The starting design is a nanobody that sits against a mostly helical surface of its target, a HigA family addiction module antidote protein from Cytophagales.

Target: MIRDNNGNEIFSGEPTHPGEMLSDELEARGMTQKELARAIEVSATFVSELVRGKKSVSLRIALKLETALAIDAEFWVNAQRNYNRGIAYLKAKNELKQLNLSPAKQKSLLQAVA

Starting design: QVQLQESGGGLVQPGGSLRLSCAASGFTFSNASMNWVRQAPEKGLEWVSTILSLSGNTFYKDSVKGRFTVSRDNAKNTLYLQMNSLKPEDAAQYYCATGSTEDGKPRHYRGQGTQVTVSS

Here is the predicted structure of the unmutated complex.
């Protein structure tokens, strides 16, 4: 188990994409993806891809989500950043596992990526 | 009618701990993603933490990550915030918040809040 600079767990499973939070909020509000797309001025396809984790929440989108959903843009930006860190870490871990490095070398390189 | 009532605030020393509670009623609590926000003097509302309804995953503002833990008890319709290693900058009125969509319009609900004071 690897932790970030503040001691927080980085990898106990797959990282959570902010699209999962968005999907939960739409369901809870009874709001369709089409309605959200209109509110934040993007295509319905963009919202679908965002919910499925295929698109990232930029600062611009985070601000629009804040206005449409009353959820602070900082939440969205933070969620995206944590997801990006988690994905990069998993990718590095899998690549290092396939290189047959010593456990000490593997640990050192993974810490540098975290 | 949606009601949110926070409790558990108080005065603590720096480094101390508090556990906030938010009693919820008037909606299906288990279907709602829940949030903690706070407001310090001369500042606007600041997002602190979120717990998702479906996955139960938690998210935190960077400055509280590792010190605060959000949780929920769906059987008691209660949201919690465990605050450890409190700092003077954490002093604020803390609110629980949620949103819903009613008649096609987004609605935001927030309780009256509970005061957290951190004194040296």
């Amino acid at each position: 188990m690897i932790r970030d600079n503040n001691g927080n767990e980085i990898f106990s499973g797959e990282p959570t994409h902010p699209g999962e939070m968005l999907s939960d909020e739409l369901e809870a509000r009874g709001m369709t993806q089409k309605e959200l797309a209109r509110a934040i001025e993007v295509s319905a396809t963009f919202v679908s891809e965002l919910v499925r984790g295929k698109k990232s929440v930029s600062l611009r989108i985070a601000l629009k989500l804040e206005t449409a959903l009353a959820i602070d843009a900082e939440f969205w930006v933070n969620a995206q950043r944590n997801y990006n860190r988690g994905i990069a870490y998993l990718k590095a871990k899998n690549e290092l596992k396939q290189l047959n490095l010593s456990p000490a070398k593997q640990k050192s390189l993974l810490q540098a990526v975290a | 009618q949606v009601q949110l009532q926070e409790s558990g605030g108080g005065l603590v020393q720096p480094g101390g701990s508090l556990r906030l509670s938010c009693a919820a009623s008037g909606f299906t609590f288990s279907n709602a993603s829940m949030n903690w926000v706070r407001q310090a003097p001369e500042k606007g509302l600041e997002w602190v933490s979120t717990i998702l309804s479906l996955s139960g995953n938690t998210f935190y503002k960077d400055s509280v990550k590792g010190r605060f833990t959000v949780s929920r008890d769906n059987a008691k319709n209660t949201l919690y915030l465990q605050m450890n290693s409190l700092k003077p900058e954490d002093a604020a009125q803390y609110y629980c918040a949620t949103g819903s969509t009613e008649d096609g319009k987004p609605r935001h609900y927030r309780g009256q809040g509970t005061q957290v004071t951190v004194s040296s």

All structures and binding outcomes here are computed, not measured. Numbering runs sequentially along each chain rather than by an antibody scheme, and residues are the binder's unless marked as the target's.

In CDR1, S33 hydrogen-bonds to target E25. CDR2 lies across target T16, M21, D24 and F75, while in CDR3, T101 holds target R29 and H108 rests on target A70. The framework joins in: W47 covers target D72, E74 and F75, and K61 and D62 form salt bridges with target E74 and R81, respectively.

## Design 1

What does S53T/G99R do to the start?

Result: It comes out behind in the prediction. S53 only brushes target D24, and G99 target R29. The variant has no reliable pose, but an arginine beside target R29 may be repelled.

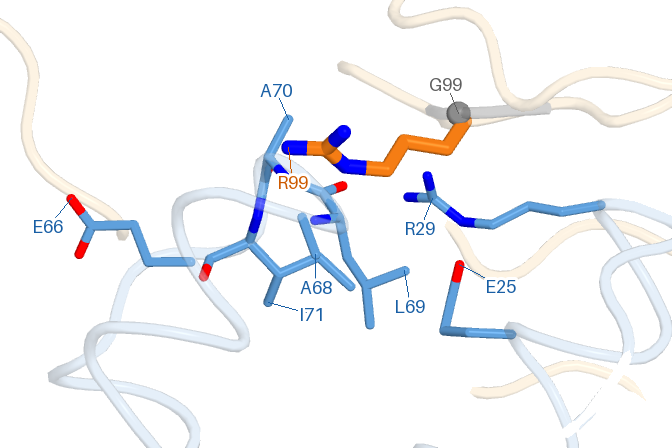
G99R on the earlier pose near target R29 and A70, with the old side chain gray, the new orange and target residues blue. Dashes in these pictures mark polar contacts in a single prediction; some don't hold up in repeat predictions, and the text doesn't count them.

## Design 2

Does CDR2 take the aromatic rings of S55Y/N57Y?

Result: Computed binding goes down. S55 grazes target E20 and D24, and N57 hydrogen-bonds to target T16. The variant cannot be placed with confidence; the rings may crowd this polar patch.

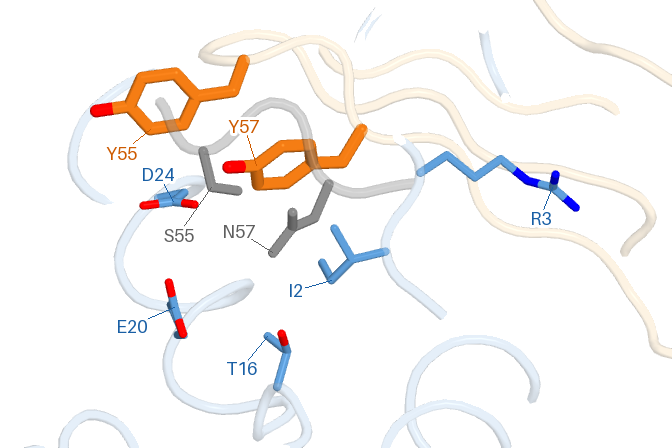
S55Y/N57Y with target T16, E20 and D24.

## Design 3

How does S33D/S100N fare?

Result: It falls behind in the prediction, leaving no dependable pose. S100 skims target R29, while S33 hydrogen-bonds to target E25, which would plausibly repel an aspartate.

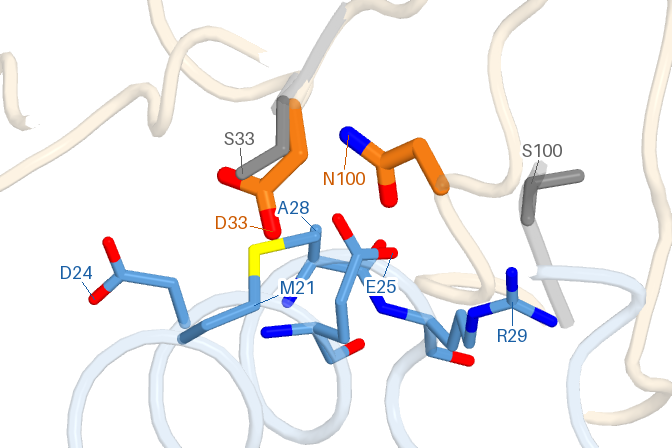
S33D/S100N on the earlier pose, with target E25 and R29.

## Design 4

What about P106Y/H108M in CDR3?

Result: Computed binding drops sharply. P106 lightly touches target R29, M31 and A68, and H108 lies against target A70. The new contacts are uncertain, though losing proline's rigidity or histidine's fit could unsettle the loop.

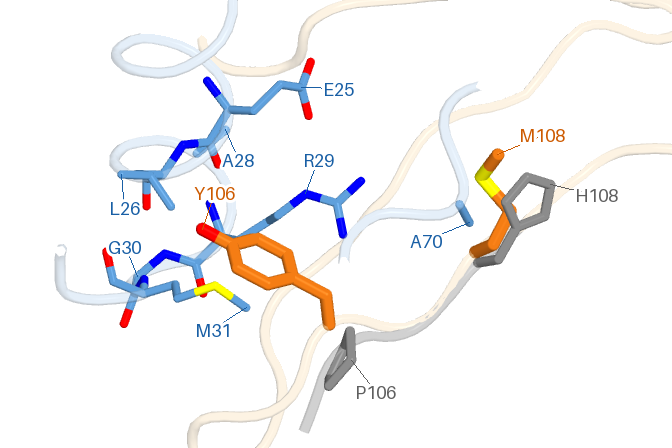
P106Y/H108M on the earlier pose, with target R29, M31 and A70.

## Design 5

What follows from S55T/N57K, which adds a positive charge?

Result: It comes out about level in the prediction, so the start remains the running best. T55 still grazes target D24, K57 trades the hydrogen bond to target T16 for a salt bridge with target E20, and T101 gains contact with target M31. Gains and losses may cancel.

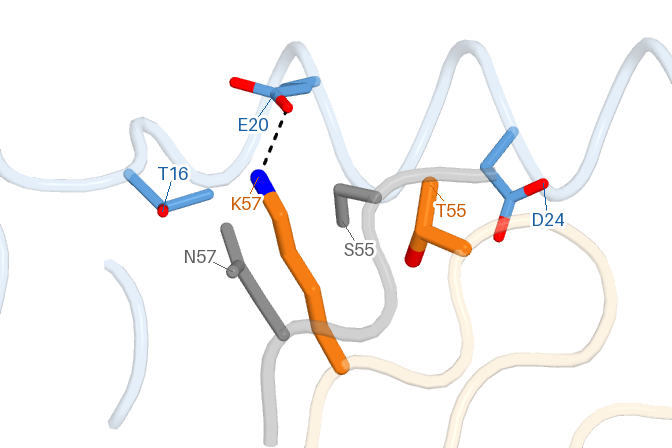
S55T/N57K with target T16, E20 and D24.

## Design 6

What does N57T do alone?

Result: Computed binding goes down. Threonine is shorter than asparagine and may miss the hydrogen bond to target T16, but there is no trustworthy pose to show this.

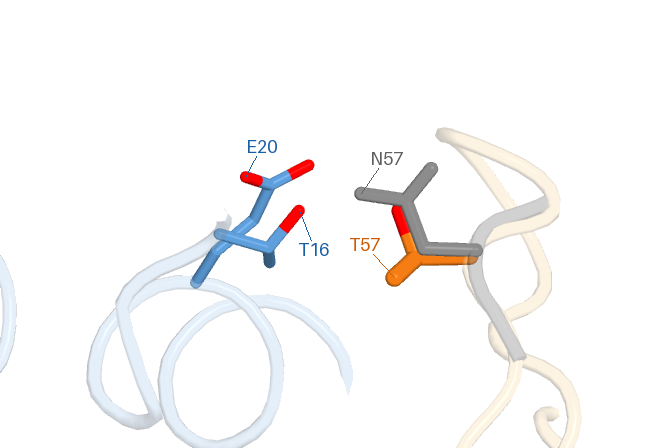
N57T on the earlier pose, with target T16 and E20.

## Design 7

How does CDR3 respond to G99W/T101D?

Result: The design comes out behind in the prediction, its placement unclear. G99 only skims target R29, but T101 nestles against that residue and hydrogen-bonds to its backbone. Aspartate might seem a natural partner for arginine, yet either edit could disturb this fit.

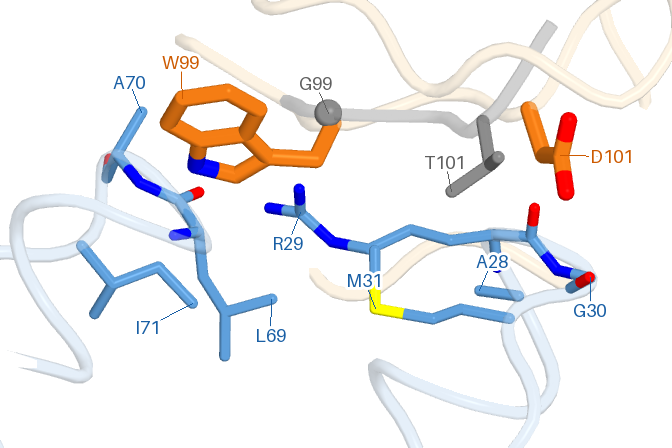
G99W/T101D on the earlier pose, with target R29, M31 and A70.

## Design 8

Does N31K in CDR1 make a difference?

Result: It comes out ahead in the prediction and becomes the running best. Like asparagine, lysine merely brushes target A28, while elsewhere Y60 gains a backbone hydrogen bond to target N78. Local contacts do not explain the gain, though longer-range attraction to the target's acidic helix is possible.

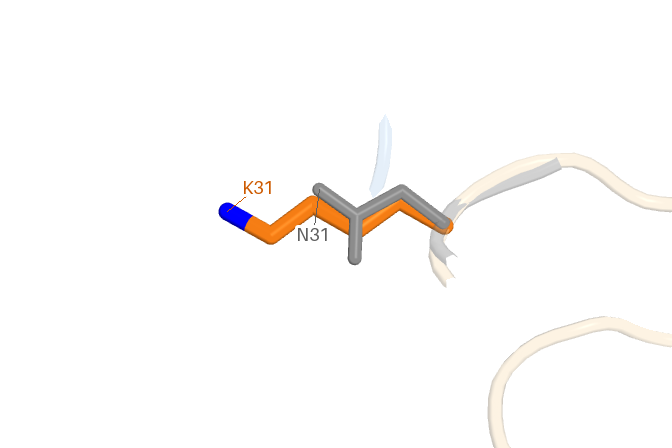
N31K, with the old binder laid onto the new pose and no target residue drawn.

## Design 9

What happens with S55L/P106G?

Result: It lands far behind in the prediction, without a settled pose. In the running best, S55 grazes target D24 and P106 sits against target T67 and A68. Glycine would remove that packing and loosen the loop, while leucine would put a greasy group beside an acid.

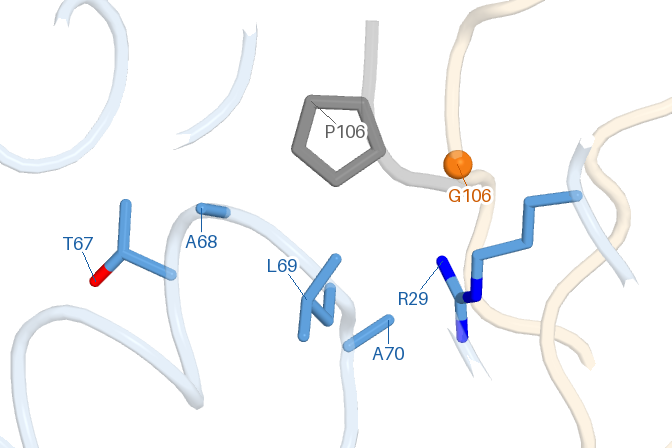
P106G on the earlier pose, with target T67 and A68.

## Design 10

How does the longer side chain of S100M fare?

Result: Computed binding goes up, and the edit is kept. Position 100 still skims target R29 and shifts its other light contact from target A70 to L69. Elsewhere, W47 and S55 gain backbone hydrogen bonds to target E74 and D24, respectively, W47 leaves target D72, and F59 moves from target M21 to T16. The benefit may come from this reseating.

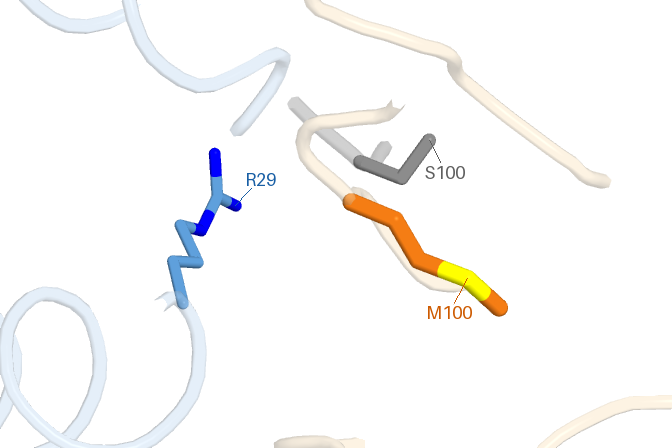
S100M beside target R29.

## Design 11

What does N57T do on this background, as part of S53G/N57T?

Result: The pair comes out ahead in the prediction and is carried forward. N57 by now hydrogen-bonds to target E20; T57 keeps that bond and adds packing against target T16 and E20. G53 loses a faint contact with target A28. Glycine's flexibility or the intervening edits may explain the contrast with design 6.

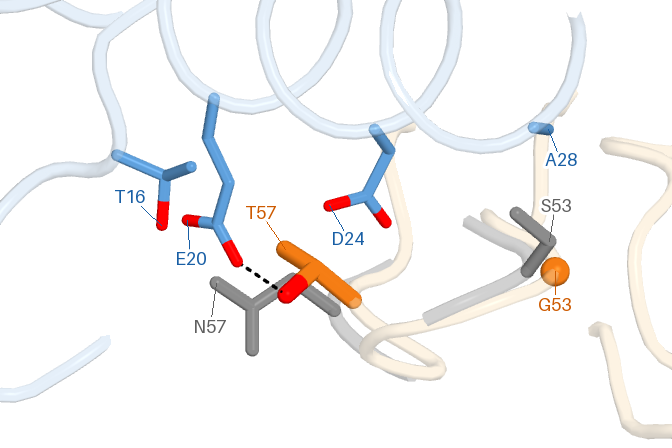
S53G/N57T with target T16, E20, D24 and A28.

## Design 12

What if positions 31 and 100 change again, through K31W/M100E?

Result: Computed binding falls steeply, and no clear pose emerges. K31 only brushes target A28, and M100 target R29 and L69. Both edits make the binder more negative, which may suit this acid-rich site poorly.

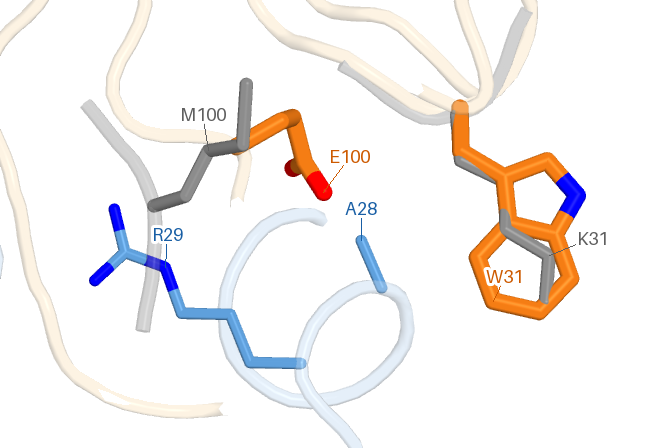
K31W/M100E on the earlier pose, with target A28 and R29.

## Design 13

How does L54E play out?

Result: It comes out far behind in the prediction. L54 lies along target D24, E27 and A28, whereas E54 finds no lasting contact, and D62 loses its hydrogen bond to target N82. Lost packing and repulsion from the target's acids are likely causes.

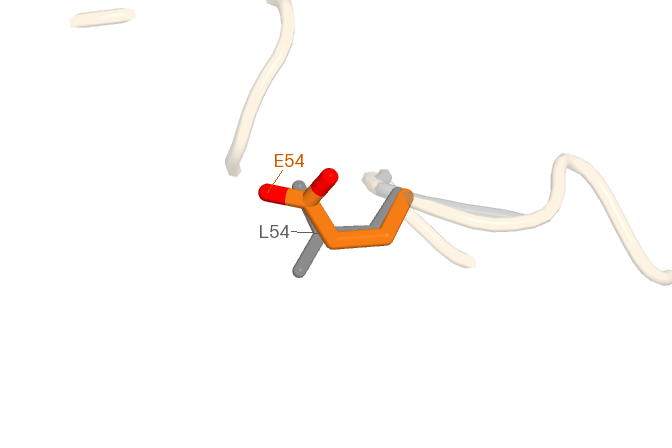
L54E, with the old binder laid onto the new pose and no target residue drawn.

## Design 14

Where does T57H/R107I land?

Result: Far behind in the prediction. T57 engages target T16 and E20, and R107 grazes target A70, but neither replacement stays in touch with the target. Hydrogen bonds from S55 to target E20 and from D62 to target N82 also go. Histidine may fit poorly, though the pairing leaves this open.

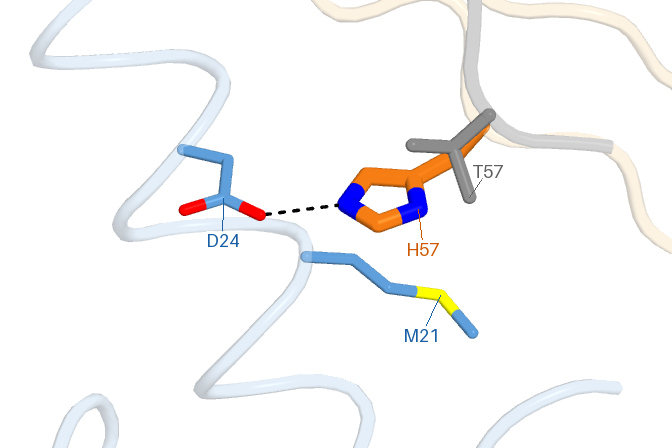
T57H with target M21 and D24, the old binder laid onto the new pose.

## Design 15

What does T101I do, keeping the branch but dropping the hydroxyl?

Result: Computed binding goes down a long way. T101 both presses against target R29 and hydrogen-bonds to it. The variant has no reliable pose, but this lone edit suggests that the hydroxyl, or threonine's smaller size, matters.

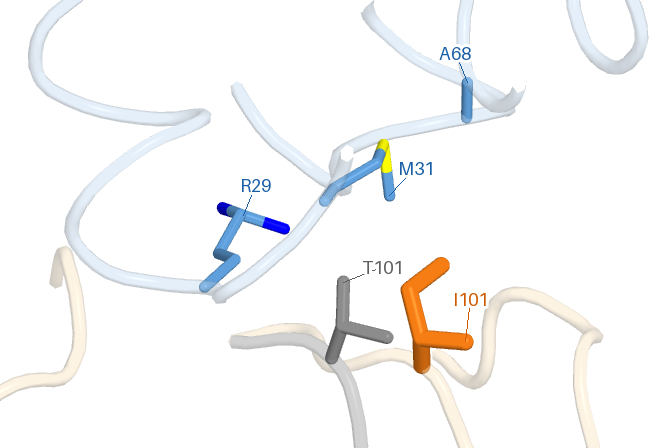
T101I with target R29, M31 and A68.

## Design 16

What comes of L54I/G99Q?

Result: Computed binding goes up, making this the running best. I54 keeps leucine's packing on target D24, E27 and A28 and adds a backbone hydrogen bond to target D24. Q99 gives up glycine's backbone hydrogen bond to target R29 and settles against target A70 and I71. Either edit, or both, could supply the gain.

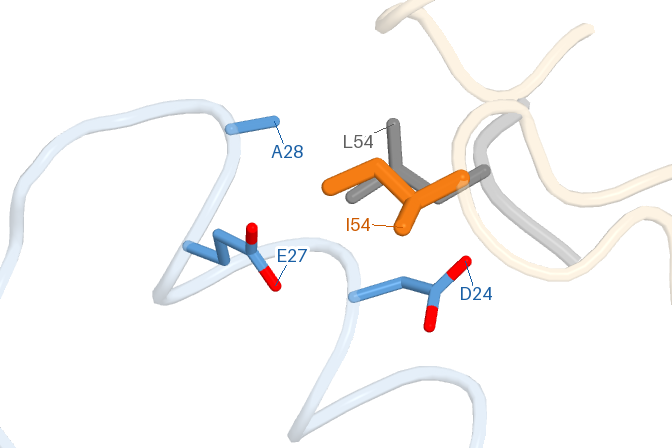
L54I with target D24, E27 and A28.

## Design 17

How does S33R/S55I fare beside the target's acidic helix?

Result: It comes out far behind in the prediction, with no dependable placement. S33 touches target M21 and hydrogen-bonds to target E25, while S55 hydrogen-bonds to target D24. Arginine offers a complementary charge but may be too large, and isoleucine lacks serine's hydroxyl.

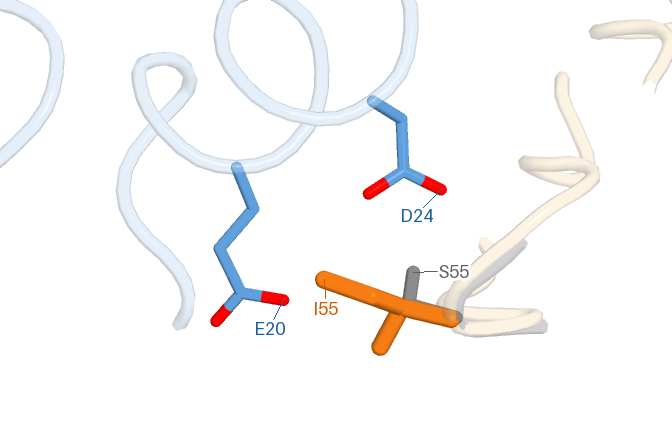
S55I on the earlier pose, with target E20 and D24.

## Design 18

What does the larger ring of H108W bring?

Result: A large drop in computed binding. H108 now only grazes target A70 and the variant's pose is uncertain, so the contacts do not explain the loss.

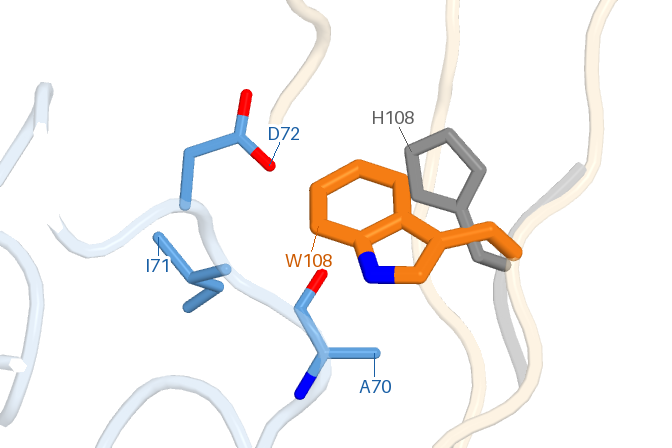
H108W on the earlier pose, with target A70, I71 and D72.

## Design 19

What about the aromatic pair S33Y/M100W?

Result: It falls far behind in the prediction and cannot be confidently placed. M100 only skims target R29, but S33 fits against target M21 and E25. Either ring may need more room than it has.

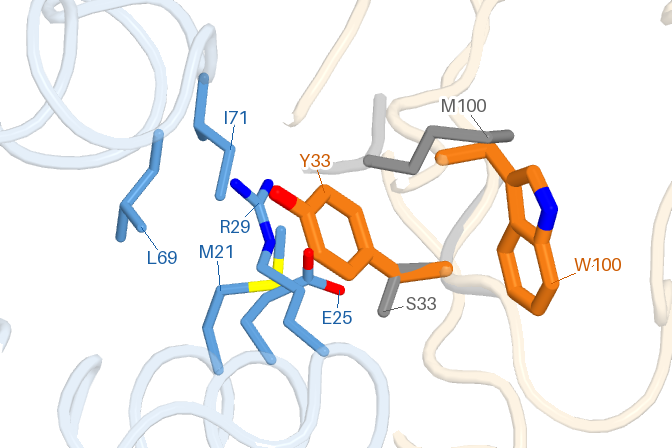
S33Y/M100W on the earlier pose, with target M21, E25 and R29.

## What the predictions favor

The overall best is design 16, which carries N31K/S53G/L54I/N57T/G99Q/S100M. It comes out far ahead of the start in the prediction, with a confidently modelled interface.

Final design: QVQLQESGGGLVQPGGSLRLSCAASGFTFSKASMNWVRQAPEKGLEWVSTILGISGTTFYKDSVKGRFTVSRDNAKNTLYLQMNSLKPEDAAQYYCATQMTEDGKPRHYRGQGTQVTVSS

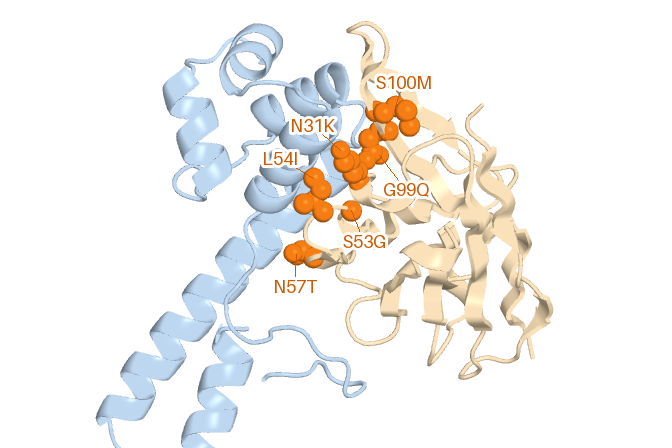
The final complex, target pale blue and binder pale orange, with side chains that differ from the start as orange spheres.

Along the target's acidic helix, the predictions favor small hydroxyl side chains: S33 for target E25, S55 for target D24 and, in the final background, T57 for target E20. Aliphatic L52 and I54 supply packing beside them. Aromatic W47 and F59 cover target F75, flanked by salt bridges from K61 to target E74 and from D62 to target R81 and R85.

In CDR3, they favor threonine at 101 against target R29, with Q99 and P106 covering target A68 to I71. K31, M100 and H108 are preferred despite little direct contact.

The clearest things to avoid are glutamate at 54, isoleucine at 101 and tryptophan at 108, each tested alone. Paired edits also argue, less firmly, against bulk or charge at 33, large hydrophobic groups at 55 and replacing P106.